User: A leucine near the end of the target chain sits where the binder's first helix and third strand meet. The target is a dinitrogenase iron-molybdenum cofactor biosynthesis domain-containing protein from a Thermoproteota archaeon, and the design is a 64-residue minibinder.

Target: MLTLRIGVATDDGKTVKEGDFSESKFFAIYDLTGRTPIRVELRPNPLRGKSKDPMRVLRILGDCDVIISMEFAPESIKDMEAKGIIAHETKKKNIDRSVLEFAEELARLGVRS

Starting design: MKDKELLLKFIREMLKAASGKITMEGAIDRMKEIAKENGWEIRVEDDFAYIYKDGELQLRIPLH

Modelled complex:
């Protein structure tokens, strides 16, 4: 069965960051198996405001298969594709709803392992 | 390439097709190339793409 680790950009652990994922205070980490997401941790972003290189932020999320944010810079999308990371853009403000949105897209693709 | 990384490549192509960034036909063509390079097989039947590793079904993806 396929388990995906998902990092959601957030400043408060409850809502999705408005703006680029690399500038969030935290990443809410979920493990998604089937249609059931489980919150694993609230991971700090120690590079917030200190680095203009989103690639360094991606290393903080090196265990993630998917990153969810309202915005990604185009060069970040290229870097994520090179690393095999799925960039999921969301308009959902609620973190749980954004994770369930992605889970439903996977279910529609028949991804169950 | 590890099985999970390969499965994620397939999922990414299908998500691109679902969002309209590429055609479904284009996504299937790219997935077939990726599968061939890694010794996996894709069969398209009855509006589904079936992805096999060593004869074992890994993914069954609706194409509509």
């Amino acid at each position: 069965m396929l388990t995906l680790r998902i990092g959601v950009a957030t400043d408060d652990g409850k809502t999705v960051k408005e703006g680029d994922f690399s500038e969030s205070k935290f990443f809410a980490i979920y493990d998604l198996t089937g249609r059931t997401p489980i919150r694993v941790e609230l991971r700090p972003n120690p590079l917030r405001g200190k680095s203009k290189d989103p690639m360094r932020v991606l290393r903080i999320l090196g265990d993630c298969d998917v990153i969810i944010s309202m915005e990604f810079a185009p060069e970040s999308i290229k870097d994520m594709e090179a690393k095999g990371i799925i960039a999921h853009e969301t308009k959902k403000k609620n973190i749980d709803r954004s994770v369930l949105e992605f889970a439903e897209e996977l279910a529609r693709l028949g991804v169950r392992s | 390439m590890k099985d999970k990384e390969l499965l994620l490549k397939f999922i990414r192509e299908m998500l691109k097709a679902a969002s309209g960034k590429i055609t479904m036909e284009g996504a299937i063509d790219r997935m077939k190339e990726i599968a061939k390079e890694n010794g996996w097989e894709i069969r398209v039947e009855d509006d589904f793409a079936y992805i096999y590793k060593d004869g074992e079904l890994q993914l069954r993806i609706p194409l509509h």

How do they fit together?

Reply: All structures and binding effects here come from computation, not measurement. That leucine is target L109, touched by binder M14, L15, I61 and P62. The binder's first helix also reaches target L2, D65 and E81, while its third strand lies against target V111.

User: The first step changes that helix: K to F at position 4, I to F at position 11 and M to L at position 14. How does it stack up against the start?

Reply: Binder K4 touches target L2, hydrogen-bonds to the T3 backbone and forms a salt bridge with D65. I11 rests on target L106 and V111, and M14 on L109. The variant is predicted far behind, so the start remains the current lead. No reliable bound arrangement emerges, leaving no contacts to explain the loss.

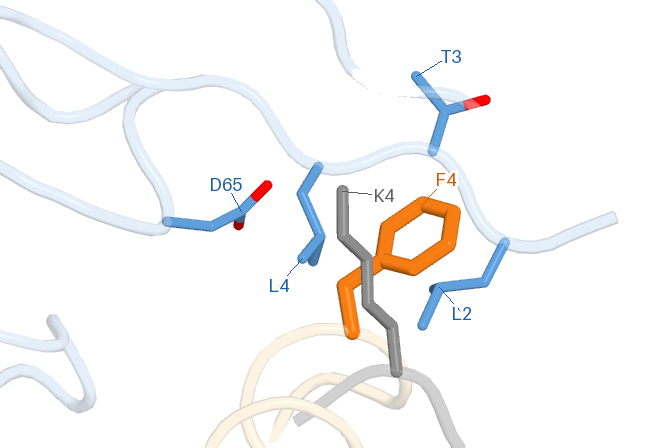
K to F at position 4 near target L2, T3 and D65, with the old side chain gray, the new one orange and target residues blue. Here and below, any dashes link polar atoms that lie close in one sampled model; some don't hold up in repeat predictions, and the text doesn't count them.

User: Does A to K at position 18 raise, lower or preserve binding?

Reply: A18, in the first helix, has no steady target contact. The mutation is predicted to preserve binding and is not kept. The lysine reaches target L109, which apparently adds little by itself.

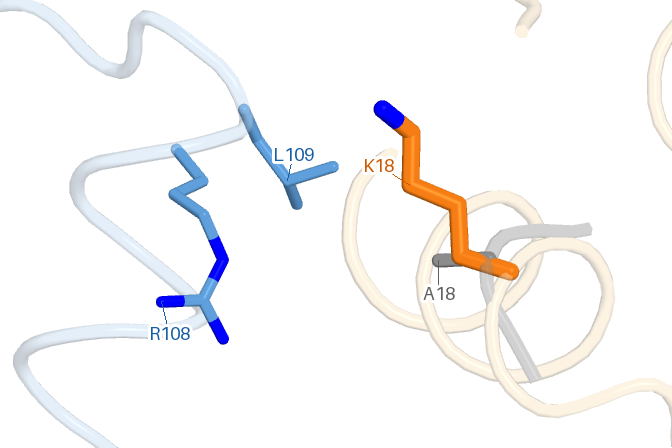
A to K at position 18 near target R108 and L109.

User: What happens to complex formation with A to K at position 18, I to V at position 51 and L to M at position 59?

Reply: Neither A18 nor second-strand I51 steadily touches the target, while third-strand L59 meets target V111. Complex formation is predicted to be strongly favoured, and this becomes the current lead. K18 reaches target L109, V51 makes no steady contact, and M59 spans L109 and V111. Binder Q58 and R60 gain backbone hydrogen bonds with target R112 and G110 respectively, while P62 leaves L109. Flexible methionine may let the strand settle against the target's terminal loop, though this step cannot apportion credit.

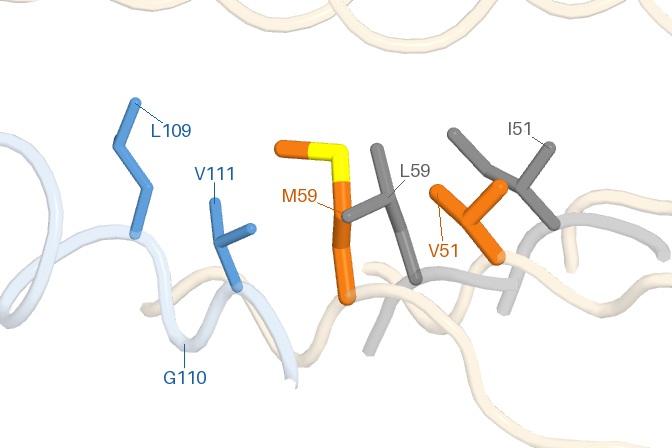
L to M at position 59 and I to V at position 51, with target L109, G110 and V111.

User: Are R to Q at position 12, Q to E at position 58 and M to L at position 59 likely to strengthen binding?

Reply: Helix residue R12 touches target E81, Q58 pairs with the R112 backbone, and M59 covers L109 and V111. No, predicted binding is much weaker. Q12 touches target E81 and I86, but E58 only grazes R112, L59 keeps just V111, and binder R60 loses its bond to G110. A loosened strand may be responsible.

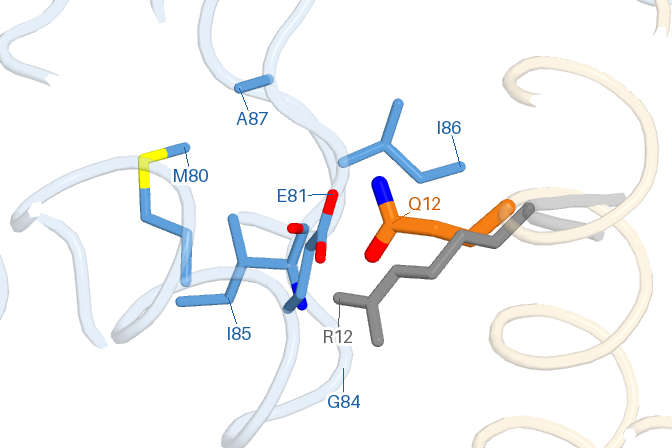
R to Q at position 12 near target E81 and I86.

User: How does L to F at position 8, with Q to E at position 58 and M to L at position 59, compare with the current lead?

Reply: Helix residue L8 lies against target L4 and D65, while Q58 and M59 hold target R112, L109 and V111. The variant is predicted far behind. Its placement is too uncertain to show why.

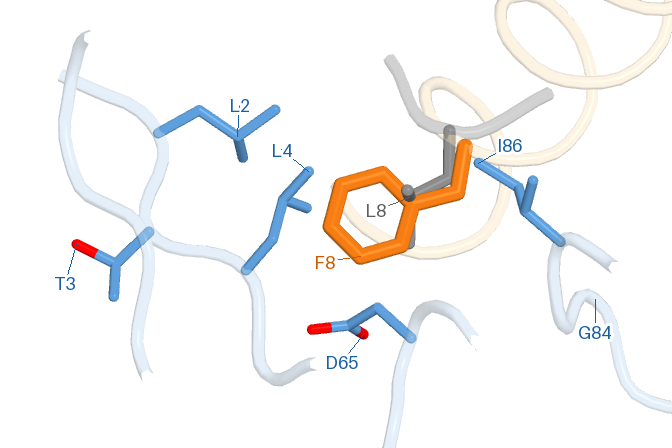
L to F at position 8 near target L4 and D65.

User: Which way does L to Q at position 57 move binding?

Reply: L57, in the third strand, makes a backbone hydrogen bond to target R112. The mutation raises predicted binding and joins the current lead. Q57 hardly meets R112, but binder R60 gains a backbone bond with target L109, and binder L7 reaches target L2. The benefit may come from a small shift in how the binder sits.

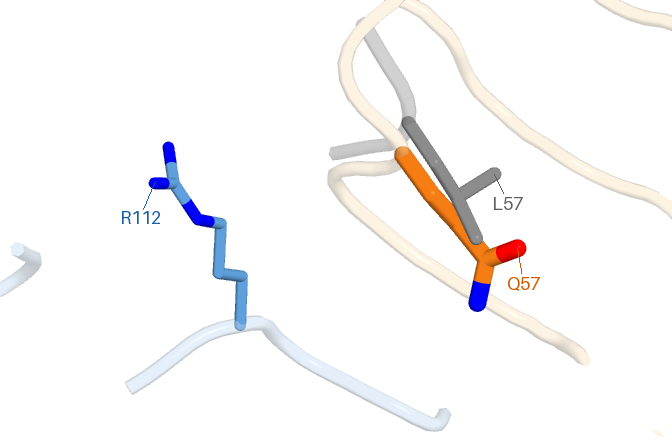
L to Q at position 57 near target R112.

User: Predict complex formation after K to A at position 18, Q to F at position 58 and M to L at position 59.

Reply: K18 touches target L109, Q58 pairs with R112, and M59 spans L109 and V111. Complex formation is predicted to be strongly disfavoured. A18 loses contact, F58 merely brushes target S113, and L59 skims G110. Binder R60 loses its backbone bonds too, suggesting that the strand peels away.

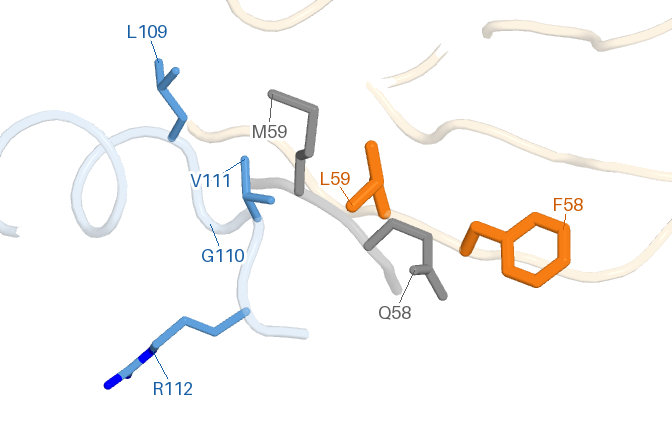
M to L at position 59 and Q to F at position 58 near target L109 through R112.

User: Are L to V at position 6 and R to H at position 12 likely to strengthen binding?

Reply: Helix residue L6 has no steady target contact. In the current lead, R12 touches target E81 and G84 and hydrogen-bonds to the I85 backbone. Yes, predicted binding improves, and both mutations carry forward. V6 stays off the interface, H12 meets target E81 and I86, and binder L15 regains a contact with I86 present at the start. Compact histidine may seat the helix better, though position 6 could contribute.

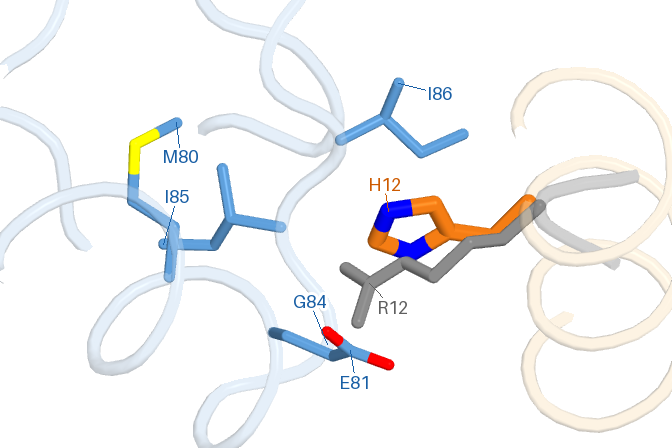
R to H at position 12 near target E81, G84, I85 and I86.

User: How does R to K at position 60 stack up?

Reply: R60 pairs its backbone with target L109 and G110. The variant is predicted roughly level and is not kept. Lysine makes the same bonds, as one would expect of main-chain pairing.

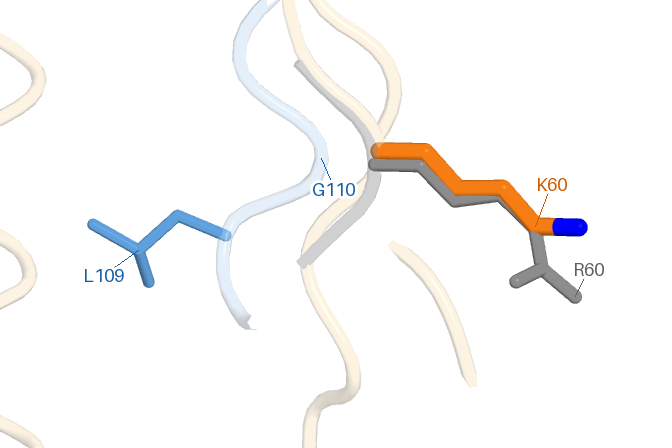
R to K at position 60 near target L109 and G110.

User: Does M to Q at position 59 raise, lower or preserve binding?

Reply: M59 lies across target L109 and V111. The mutation sharply lowers predicted binding. Q59 keeps only V111, binder E56 loses a salt bridge with target R112, Q58 loses its backbone bond there, and binder L7 leaves target L2. Glutamine is about as long as methionine but polar, so this patch appears to need hydrophobic character as well as reach.

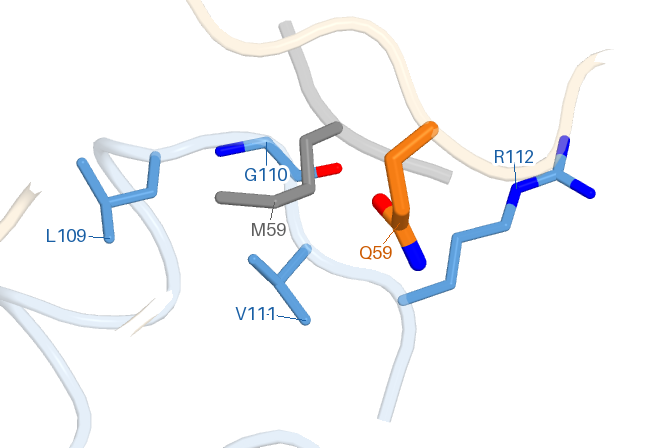
M to Q at position 59 near target L109 and V111.

User: What do V to L at position 6, H to R at position 12 and K to A at position 18 do to complex formation?

Reply: V6 has no steady partner, H12 touches target E81 and I86, and K18 touches L109. The complex is predicted to be much less favoured. L6 and A18 make no steady contact, R12 keeps only E81, and target I86 trades binder L15 for I11. Poorer helix packing is plausible, but no single mutation can be blamed.

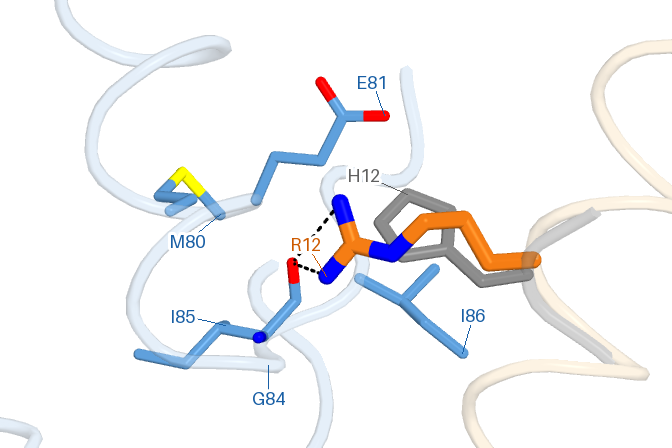
H to R at position 12 near target E81 and I86.

User: Is H to Q at position 12 likely to strengthen binding?

Reply: H12 rests on target E81 and I86. No, it is predicted to be about neutral, so histidine stays. Q12 keeps E81 and hydrogen-bonds to the target's I85 backbone, while I86 again trades binder L15 for I11. That trade alone therefore seems not to explain the previous loss.

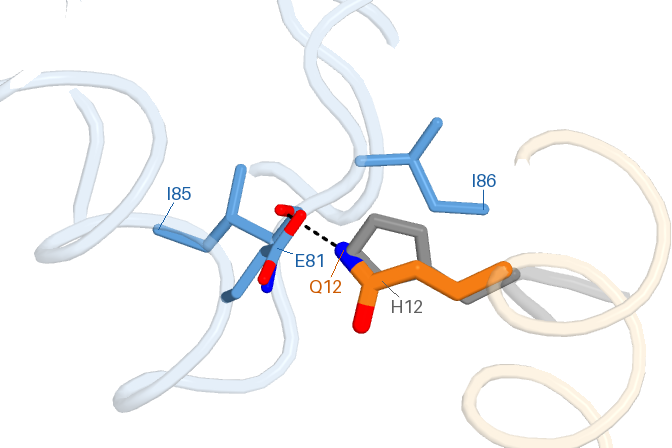
H to Q at position 12 near target E81, I85 and I86.

User: Where does Q to H at position 58 stand against the current lead?

Reply: Q58 pairs with the backbone of target R112. The prediction is roughly level, and glutamine stays. Histidine keeps that bond, which may matter more than the exact side chain.

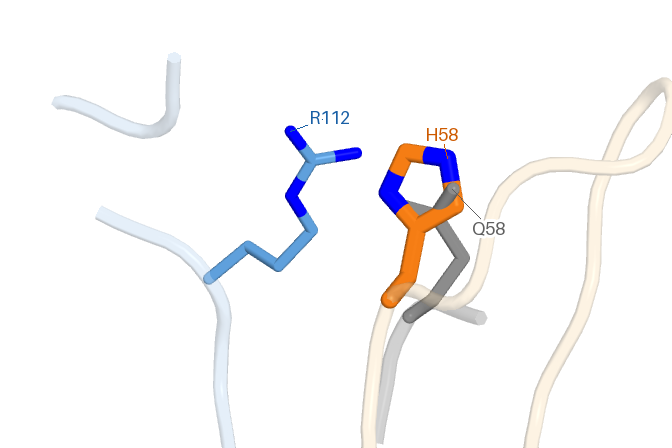
Q to H at position 58 near target R112.

User: Does L to V at position 15 raise, lower or preserve binding?

Reply: Helix residue L15 nestles among target I86, F102 and L109. Binding is predicted to be preserved, and the current lead stands. The shorter valine reaches only I86, but binder I11 now touches I86 too, perhaps compensating.

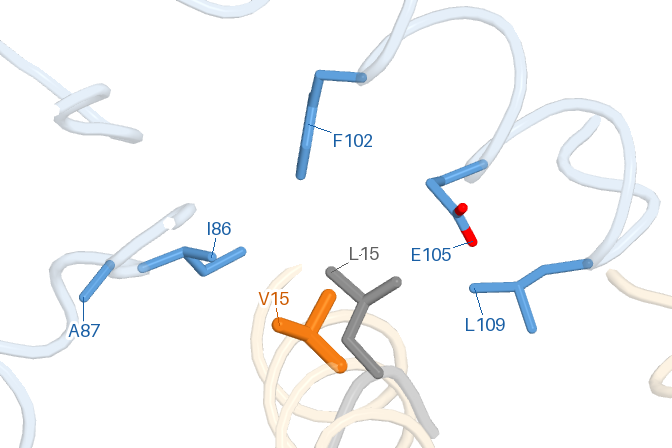
L to V at position 15 near target I86, F102 and L109.

User: Predict complex formation with E to W at position 56 and R to T at position 60.

Reply: Third-strand E56 forms a salt bridge with target R112, and R60 pairs with L109 and G110. Complex formation is predicted to be disfavoured. W56 has no steady contact, and T60 replaces binder Q58 as the backbone partner of target R112. Binder I61 and P62 reach target V111 and G110. The strand seems to slip out of register, whether through the lost charge, the threonine or both.

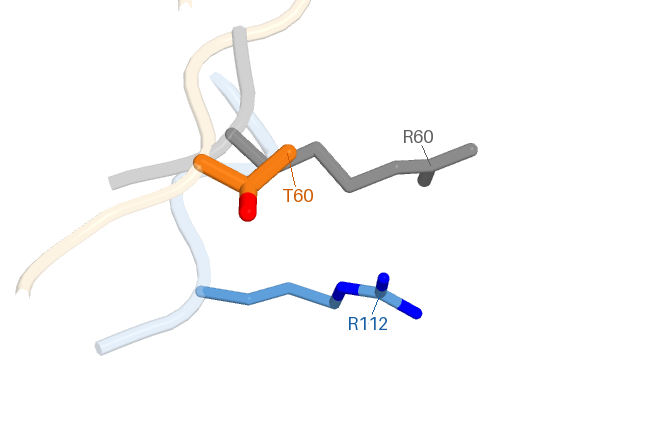
R to T at position 60 near target R112, with the old binder laid onto the new pose.

User: Are K to L at position 4, L to Y at position 7 and M to L at position 59 likely to strengthen binding?

Reply: K4 engages target L2, T3 and D65, L7 touches L2, and M59 covers L109 and V111. No, binding is predicted to weaken greatly. Binder L4 scarcely reaches target L2 and D65, Y7 turns to V111, and L59 keeps only V111. Binder K9 gains target A82 and G84, but E56 and Q58 lose their bonds to R112. Losing polar anchors on both helix and strand probably outweighs the new contacts.

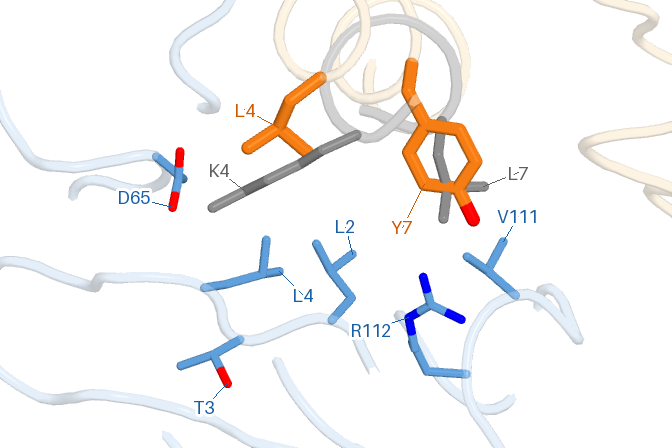
K to L at position 4 and L to Y at position 7, with target L2, D65 and V111.

User: How do Q to M at position 58 and I to F at position 61 stack up?

Reply: Q58 pairs with target R112, and third-strand I61 touches L109. The variant is predicted behind the current lead. F61 still meets L109, but M58 has no steady contact, binder M59 loses L109, and E56 loses its salt bridge. The ring may crowd M59, although the two mutations cannot be separated.

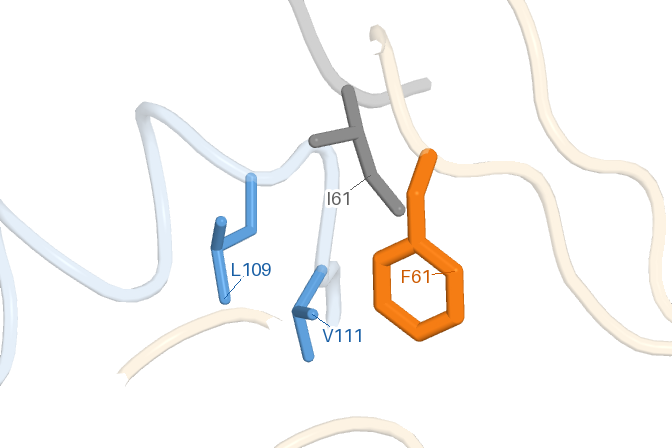
I to F at position 61 near target L109 and V111.

User: Which design is best overall, and what does this target want?

Reply: The best design is: MKDKEVLLKFIHEMLKAKSGKITMEGAIDRMKEIAKENGWEIRVEDDFAYVYKDGEQQMRIPLH

It carries V6, H12, K18, V51, Q57 and M59, and is predicted to bind far better than the start, with a confidently modelled interface.

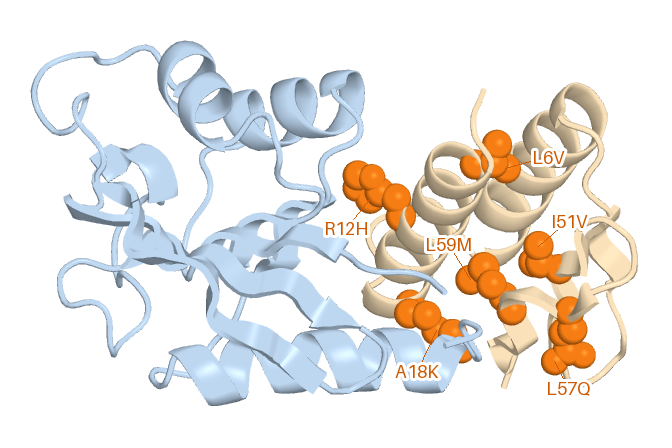
The final complex, with the target pale blue, the binder pale orange and side chains that differ from the start as orange spheres.

The predictions favour a binder strand whose backbone pairs with target L109, G110 and R112 through positions 58 and 60. Glutamine or histidine serves at 58, and arginine or lysine at 60, with E56 nearby to meet target R112. The clearest side-chain preference is methionine at 59, spanning target L109 and V111. Glutamine there fares much worse, as does every return to leucine, though always alongside other mutations.

On the helix, the favoured design has K4 facing target D65, K16 facing E81, and histidine at 12, where glutamine does about as well. Aliphatic residues or methionine at 7, 8, 11, 14 and 15 cover the target's hydrophobic surface, with valine tolerated at 15, while K18 and I61 help surround target L109.

The predictions disfavour changes that disturb the strand pairing. They also suggest caution about removing the charges at binder positions 4 and 56 or adding large aromatics at the interface, although that evidence comes only from combined mutations.